Side-chain swaps in a nanobody directed at a tubulin/FtsZ GTPase domain

The surface covered by this nanobody combines exposed phenylalanines with charged and polar residues, spread over helices and adjoining loops. It belongs to a tubulin/FtsZ GTPase domain-containing protein from unclassified Burkholderiales.

Target sequence: MADTEMVILVAGLGGGTGSGVTPIMARLARAAGALTVATVVTPFEFEGEARSRTADTAIHHLKREADLLVRFSNQELMEATGDGIDQGKFFDLQNQRIAACLCELMNGNANAART

Starting nanobody: QVQLVESGGGLVQAGGSLRLSCAASGLTSSISIMGWFRQAPGKEREFVAAITRGGLAPYADSVKGRFTISRDNSKNTQYLQMNSLKPEDTAVYYCAARVRDPRNPGTYNNYWGQGTQVTVSS

Backbone model:
């Protein structure tokens, strides 16, 4: 692994705290010289338009504040698995997707120049 | 015609509990998602909780840990158990349901109840 400082932020978006704080943390981490990765989970459509707007605003800010933005949609996963999926299985799948992505990212720091 | 009927609202002291129920009738297809929204005077209607057919249940941050949503698919009924109630929870609570449109596969119709008042006094 490189000696470069890396900060990985993981947040669920759509609520006030996660959507408001995550861009600020990304800005602070990047200003401190860290390679800053924002990994975010976006809300279900059925949570309403207000929550979707809050998440979109946070993403807009994170595109400028983080070095990399990785986005995982709860809505897209539910569409892929169907609405009959068990809650435990759903979040296990989402967590597995996030973990796999982060593992690749950490390995990919050494491999990113190869593309 | 699909109808959603809420019950269980009322007046309760802070720290108390209420259980809301919402029963759906007039269905021609299964309910994909059931949920609750609330609206306090002068505020936008906000998401509270929802539950899918399989039991996947997201909550608003402000109620997580205090409220529990459940559903009985055989009765087409959902329940919202509200514990540790705060004055900030005072609102009209609306039942919502997303029902598959039997004539247009892949599309849904959204239905709303009339609302039930929840008032939490200090």
């Amino acid at each position: 692994m490189a000696d470069t400082e890396m900060v990985i932020l993981v947040a669920g978006l759509g609520g006030g705290t996660g959507s408001g704080v995550t861009p600020i943390m990304a800005r602070l981490a990047r200003a401190a010289g860290a390679l800053t990765v924002a990994t975010v989970v976006t809300p279900f459509e059925f949570e309403g338009e207000a929550r979707s707007r809050t998440a979109d605003t946070a993403i807009h800010h994170l595109k400028r504040e983080a070095d990399l933005l990785v986005r995982f949609s709860n809505q897209e996963l539910m569409e892929a698995t169907g609405d009959g999926i068990d809650q435990g299985k759903f979040f296990d799948l989402q967590n597995q997707r996030i973990a796999a992505c982060l593992c690749e990212l950490m390995n990919g720091n050494a491999n990113a120049a190869r593309t | 015609q699909v109808q959603l009927v809420e019950s269980g609202g009322g007046l309760v002291q802070a720290g108390g509990s209420l259980r809301l129920s919402c029963a759906a009738s007039g269905l021609t297809s299964s309910i994909s998602i059931m949920g609750w929204f609330r609206q306090a005077p002068g505020k936008e209607r906000e998401f509270v909780a929802a539950i899918t057919r399989g039991g996947l249940a997201p909550y608003a941050d402000s109620v997580k840990g205090r409220f529990t949503i459940s559903r009985d698919n055989s009765k087409n009924t959902q329940y919202l158990q509200m514990n540790s109630l705060k004055p900030e929870d005072t609102a009209v609570y609306y039942c919502a349901a997303r029902v598959r449109d039997p004539r247009n596969p892949g599309t849904y119709n959204n239905y709303w109840g009339q609302g039930t008042q929840v008032t939490v006094s200090s």

Numbering is sequential along each chain and follows no antibody scheme. At the start, the binder's CDR2 loop lies across target F44, F46, D83, Q87, F90 and F91. CDR1 meets target F46 and D83, CDR3 reaches target E45, and the framework covers target E47, G48, R51 and R53.

All structures and effects on binding are a model's estimates, presumably reasonable but not measured. Each design is made from, and compared with, the parent sequence, meaning the best design up to that point.

(1) L56W enlarges a CDR2 leucine that rests against target F44, Q87, F90 and F91. Introduce this swap and the result is a large decline in predicted binding. The model finds no reliable placement for the nanobody. Tryptophan is hydrophobic too, but its rigid double ring is probably too big for the space among the phenylalanines.

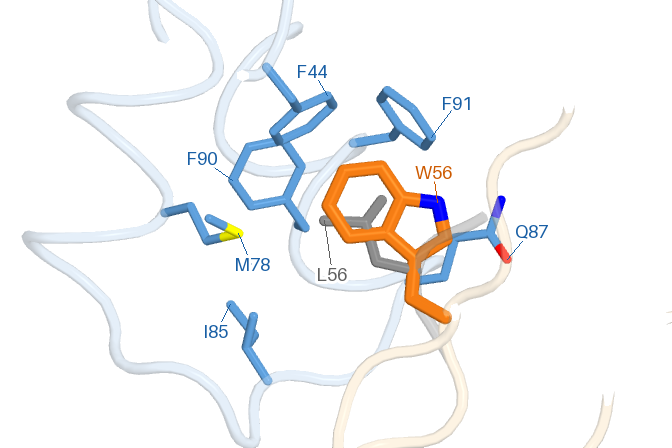
L56W, with the old side chain in gray, the new one in orange, and target residues including F44, Q87, F90 and F91 in blue. Here and below, any dashes link polar atoms that lie close in one sampled model; some don't hold up in repeat predictions, and the text doesn't count them.

(2) L56H puts a polar ring in place of the same leucine, beside target F44, F90 and F91. Predicted binding strength seems lower than for the parent sequence. The nanobody docks differently, with its H56 against target M6 and M106, which suggests that histidine is a poor match for the original nonpolar site.

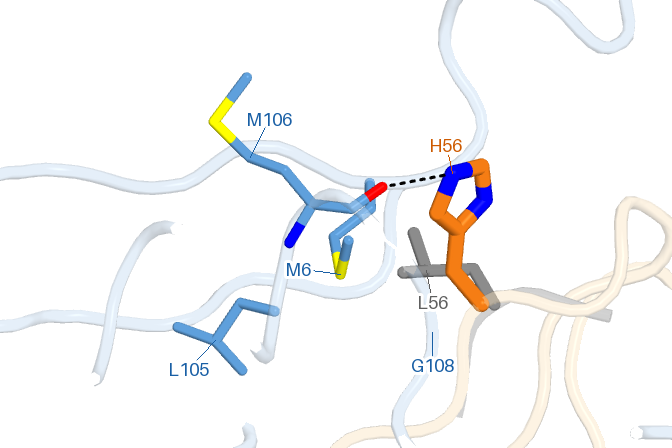
L56H near target M6, L105 and M106, with the old binder laid onto the new pose.

(3) Binder G54, in CDR2, forms a backbone-to-backbone hydrogen bond with target D83. Consider G54I, which greatly worsens binding in the model. No dependable complex emerges. A branched side chain may crowd the target loop or restrict a backbone conformation that glycine adopts easily.

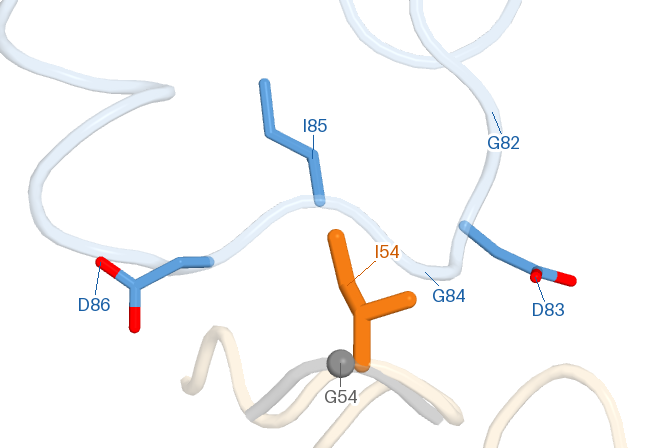
G54I laid onto the earlier design's pose, beside target G82 to D86.

(4) G54L replaces the same glycine, bonded to target D83, with a residue that branches farther from the backbone. The swap is computed to be strongly unfavorable for binding. The pose is again uncertain, so the difficulty seems to extend beyond the particular shape of isoleucine.

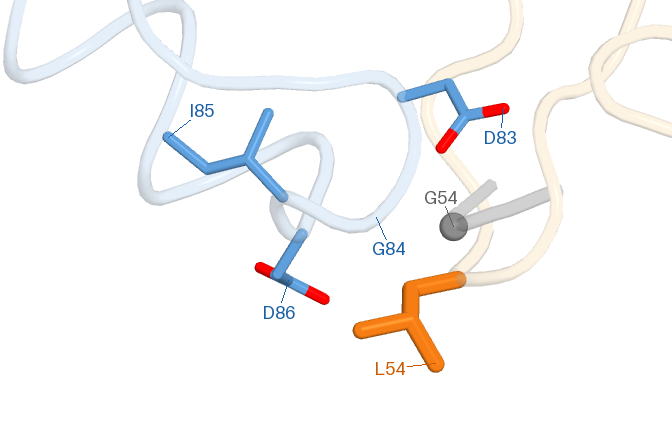
G54L beside target D83, G84, I85 and D86.

(5) R98K keeps the positive charge of a CDR3 residue that forms a salt bridge with target E45. The mutant is expected to bind about as well as the parent sequence, which is retained. Binder K98 lacks the bridge and only grazes target F46, suggesting that the ion pair contributes little.

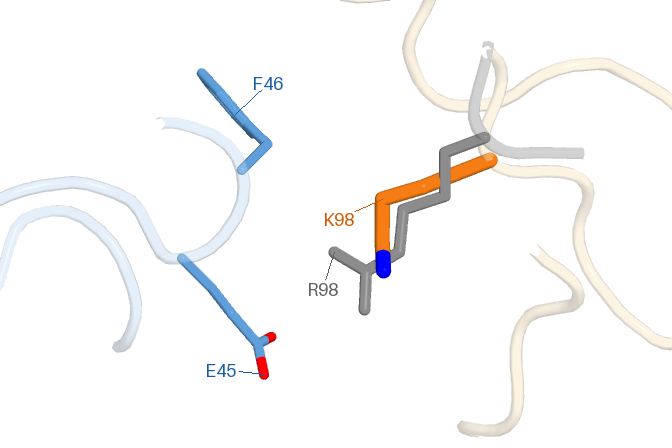
R98K beside target E45 and F46.

(6) P58Y replaces a CDR2 proline that lies against target F44 and F46. Introduce the tyrosine and predicted binding falls steeply. The nanobody cannot be placed with confidence. Although aromatic rings often pair well, there may be no room for a broad, rigid one here.

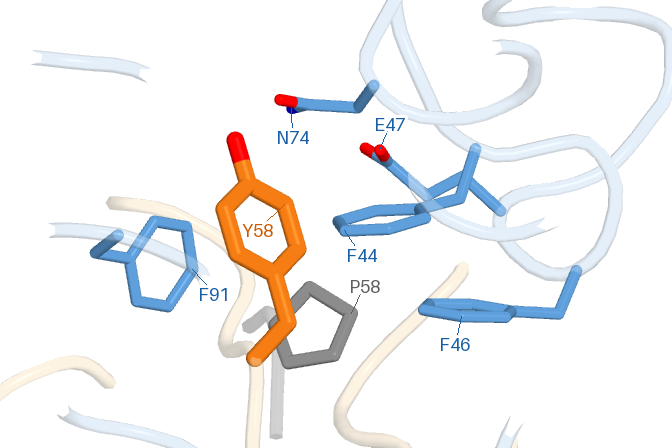
P58Y with target F44, F46, E47, N74 and F91.

(7) T52S+P58Y combines that tyrosine with the loss of a methyl group from binder T52, a CDR2 residue that touches target F46 and D83 and hydrogen-bonds to the D83 backbone. Modelled binding strength seems far lower than for the parent sequence. No credible pose is found. The tyrosine could account for the whole loss, and the serine's own effect is unknown.

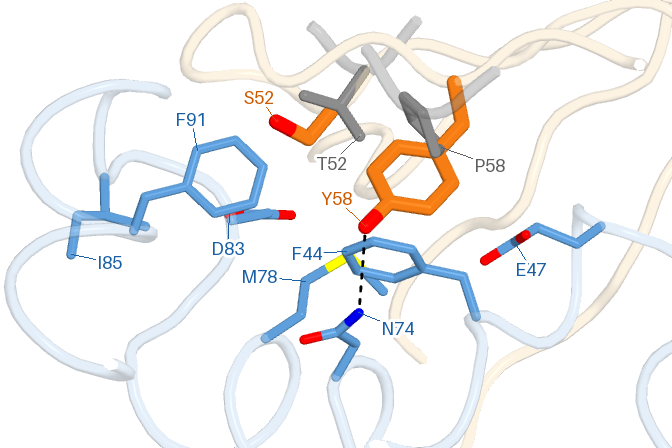
T52S+P58Y with target residues including F44, E47, M78 and D83.

(8) Binder R98 pairs with target E45 in the parent sequence. Consider R98Y, which improves predicted binding. Binder Y98 packs against target F46 and hydrogen-bonds to its backbone. Covering a nonpolar ring while satisfying a backbone polar group is plausibly worth more than a salt bridge that competes with water. This design becomes the parent sequence.

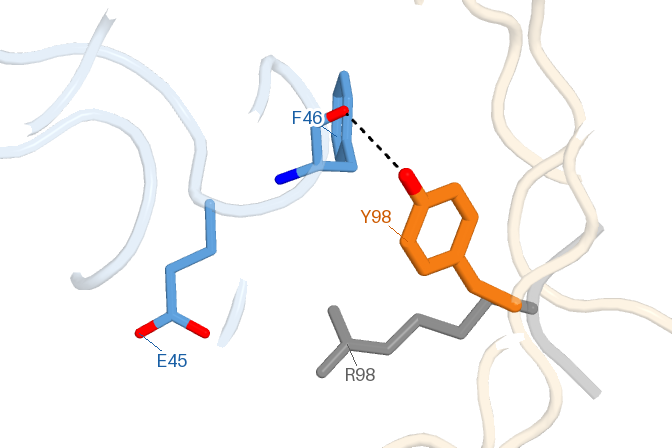
R98Y beside target E45 and F46.

(9) R53L+G55N alters two CDR2 residues: binder R53, which forms a salt bridge with target D83, and binder G55, which brushes target Q87. The pair is predicted to be roughly neutral for binding and is not carried forward. Binder L53 only skims target D83 and G84, and binder N55 stays in marginal contact with target Q87. The backbone hydrogen bond of binder G54 moves from target D83 to Q87. The salt bridge may be dispensable, although the two swaps could also offset each other.

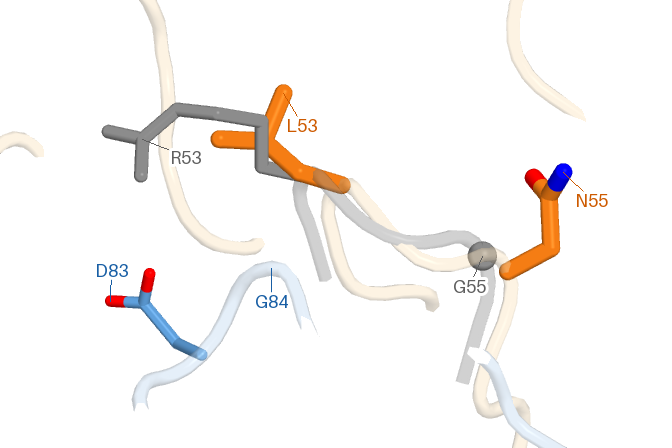
R53L+G55N beside target D83 and G84.

(10) L56T+A57F shortens the leucine that contacts target F44, Q87, F90 and F91, and enlarges its CDR2 neighbor, whose backbone hydrogen-bonds to target Q87. By prediction, the mutant should bind far less avidly than the parent sequence. Its position on the target is unresolved. Small, polar threonine probably fills the leucine site poorly, but the added phenylalanine may share the blame.

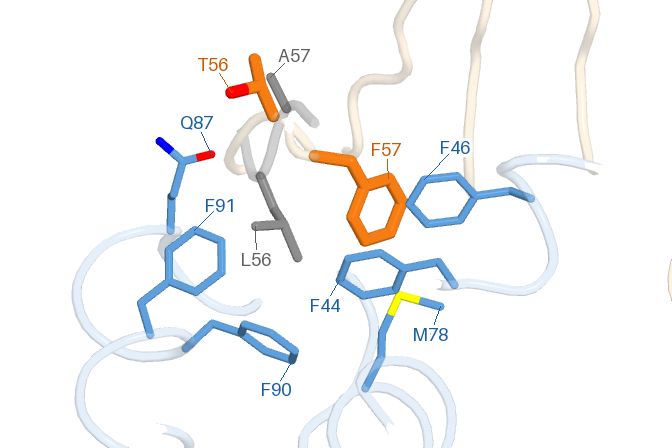
L56T+A57F laid onto the earlier design's pose, with target residues including F44, Q87, F90 and F91.

(11) A57L+P58R changes the alanine whose backbone bonds to target Q87 and the proline lying on target F44 and F46. Introduce both and the model gives an improvement in binding. Binder L57 keeps the backbone bond, while binder R58 preserves the packing on both phenylalanines and adds a salt bridge to target E47. Arginine's flexible hydrocarbon stem and charged tip plausibly suit a site where rings adjoin an acid, though this design does not separate the two swaps. Both join R98Y in the parent sequence.

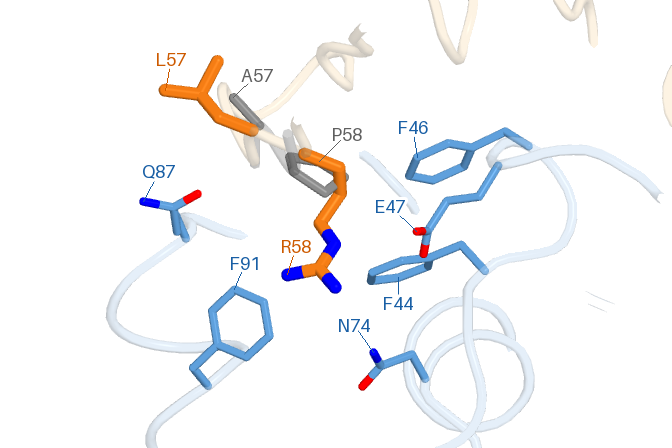
A57L+P58R with target residues including F44, F46, E47 and Q87.

(12) I33T places a smaller, more polar residue at a CDR1 position that leans on target F46. Computed binding strength seems about level with the parent sequence, which keeps its isoleucine. Binder T33 still contacts target F46, but the hydrogen bonds from binder T52 and Y108 (in CDR3) to target D83 disappear. A compact branched side chain appears sufficient, and those two bonds may matter little.

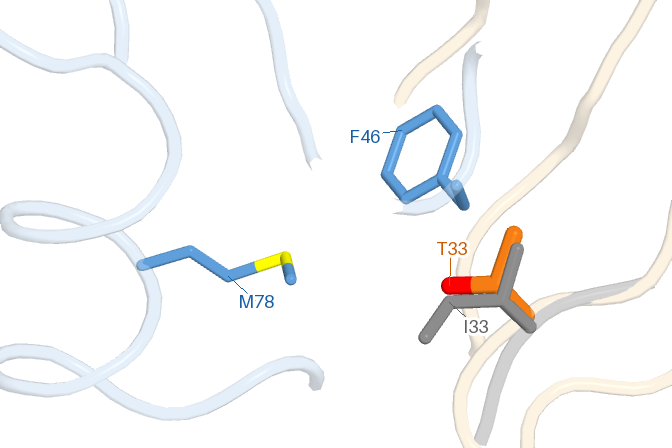
I33T beside target F46 and M78.

(13) With the swaps at positions 57, 58 and 98 in place, binder G54 still bonds to the backbone of target D83. Consider G54L in this setting, where it sharply worsens predicted binding. As in design 4, no trustworthy pose results, so the gains elsewhere apparently do not relax the constraint on this glycine.

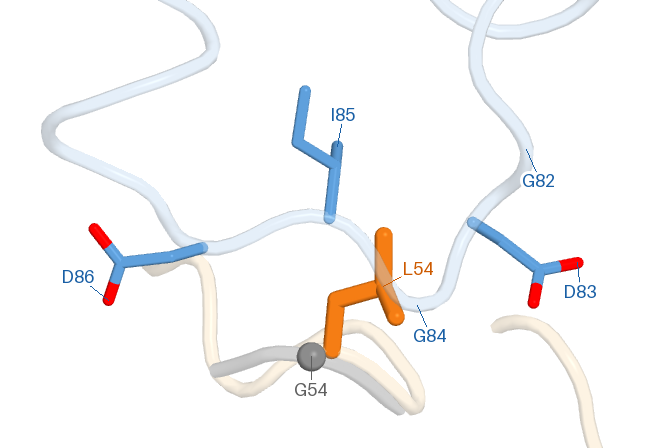
G54L laid onto the earlier design's pose, beside target G82 to D86.

(14) G54F sets a flat aromatic ring at the same backbone contact with target D83. In the model, this swap is highly unfavorable for binding. Binder F54 lies against target D83 and G84, and binder T52 and Y108 lose their hydrogen bonds to target D83. Design 12 sheds the same bonds without evident cost, so the contacts alone do not explain the drop. Crowding or backbone strain is a possible cause.

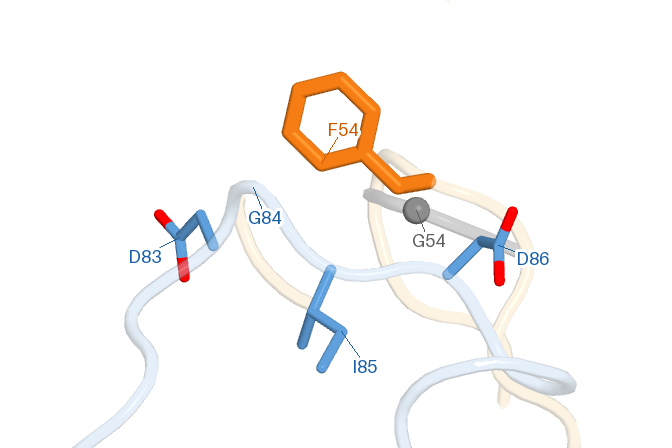
G54F beside target D83, G84, I85 and D86.

(15) T52H+G54Y puts rings at two binder positions that hydrogen-bond to the backbone of target D83, the first of which also touches target F46. The mutant is expected to bind much less avidly than the parent sequence. The model settles on no convincing arrangement. Loss of the glycine is probably enough to explain this, leaving the histidine's role open.

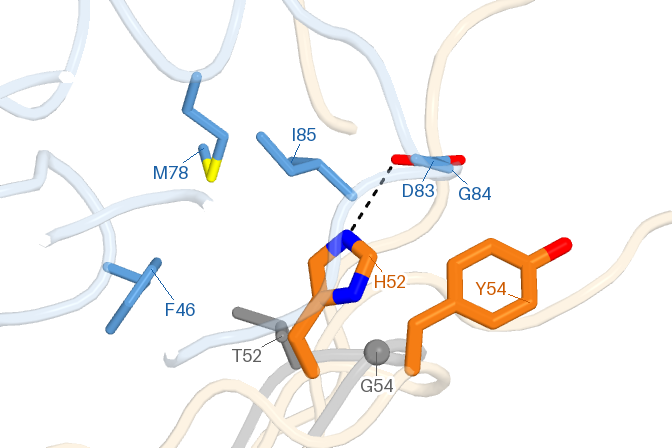
T52H+G54Y with target F46, M78, D83, G84 and I85.

(16) L56S leaves a short hydroxyl side chain where leucine meets target F44, Q87, F90 and F91. Introduce it and a large loss of predicted binding follows. The complex is poorly defined. Serine presumably leaves the phenylalanines uncovered, and together with the earlier swaps here this points to a need for both the size and the nonpolar character of leucine.

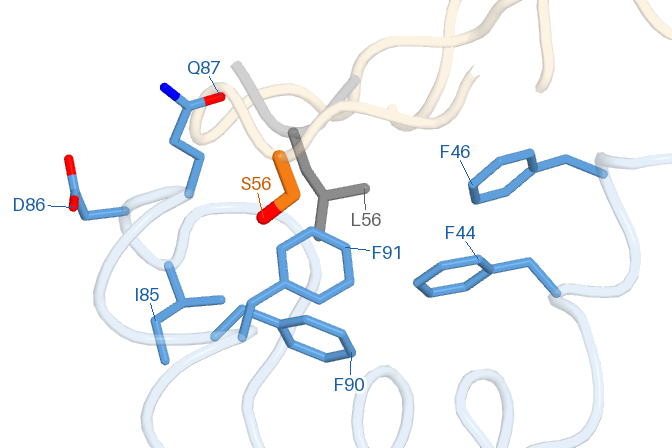
L56S with target residues including F44, Q87, F90 and F91.

(17) R58I removes the charge from the binder residue that lies on target F44 and F46 and pairs with target E47. Predicted binding strength seems lower than for the parent sequence. Binder I58 touches all three residues but cannot form the salt bridge. Because binder L57 is unchanged, the comparison supports a contribution from arginine itself, probably through its charge.

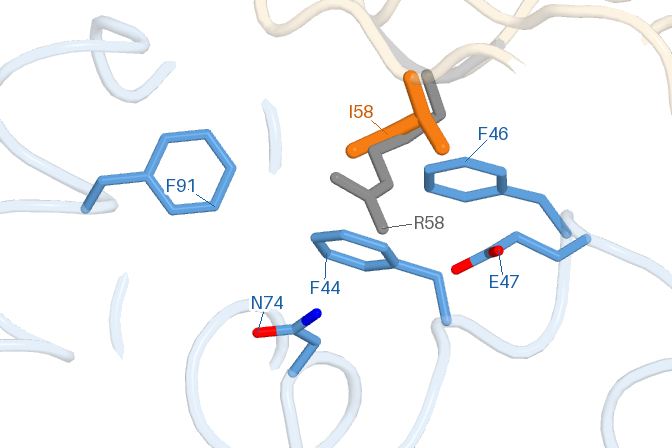
R58I with target F44, F46, E47, N74 and F91.

(18) Binder I33 rests on target F46. Consider the much bulkier I33W, which worsens modelled binding. Binder W33 reaches target F44, F46 and M78, binder F47 gains contact with target F46, and binder Y108 loses its hydrogen bond to target D83. That bond is also absent in design 12, so the contacts offer no clear explanation. Accommodating the large ring may cost more than its extra packing returns.

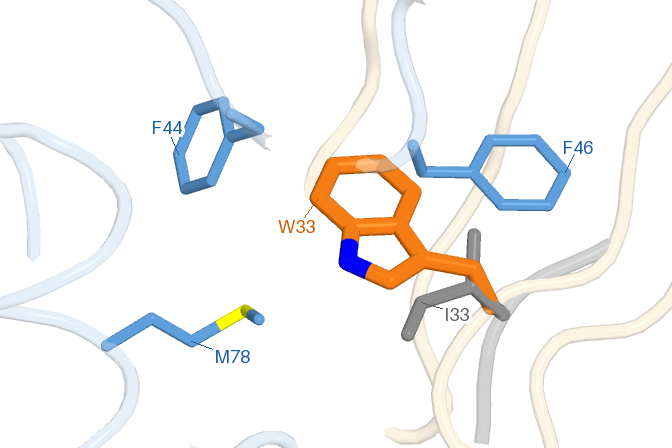
I33W beside target F44, F46 and M78.

(19) R58F puts an aromatic ring in place of the arginine that spans target F44, F46 and E47. The swap is predicted to be very unfavorable for binding. No reliable pose remains. The loss exceeds that with isoleucine, which also lacks the charge, and echoes P58Y, suggesting that an aromatic ring fits this position poorly.

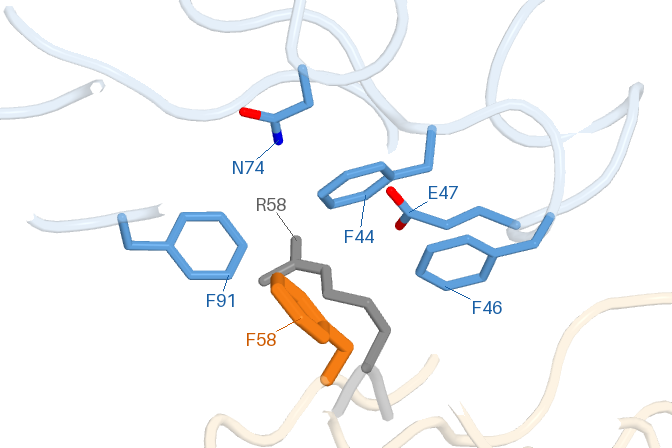
R58F with target F44, F46, E47, N74 and F91.

The best design overall is design 11, which carries A57L+P58R+R98Y. It is predicted to bind far better than the starting nanobody, and its interface is modelled with moderate confidence.

Final sequence: QVQLVESGGGLVQAGGSLRLSCAASGLTSSISIMGWFRQAPGKEREFVAAITRGGLLRYADSVKGRFTISRDNSKNTQYLQMNSLKPEDTAVYYCAAYVRDPRNPGTYNNYWGQGTQVTVSS

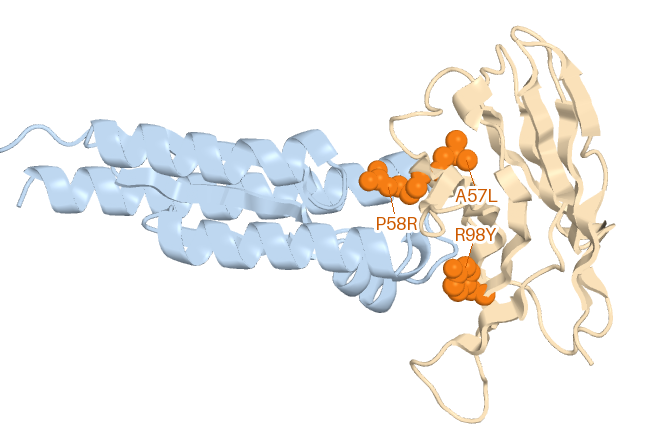
The whole final complex, with the target in pale blue, the binder in pale orange and the side chains changed by A57L+P58R+R98Y as orange spheres.

The predictions favor a binder that fits the target's phenylalanines closely, mainly through CDR2. Binder position 56 does best with leucine against target F44, F90 and F91. Position 58 prefers arginine, which covers target F44 and F46 while pairing with E47. Position 57 bonds to target Q87 through its backbone, as either alanine or leucine. In CDR3, position 98 favors tyrosine over a positive charge, and its packing on target F46 persists in the final model although the hydrogen bond of design 8 does not. Binder position 33 meets the same ring and suits a compact residue such as isoleucine or threonine.

At the target's D83 loop, the predictions favor glycine at binder position 54. Binder S32, T52, R53, R100 and Y108 also make polar contacts with target D83, but those from T52, R53 and Y108 appear more negotiable. The framework contacts of binder F37, E44 and F47 remain untested. The changes to avoid, on this computed evidence, are bulky side chains at binder position 54, larger or more polar replacements for leucine at 56, aromatic rings at 58 and tryptophan at 33.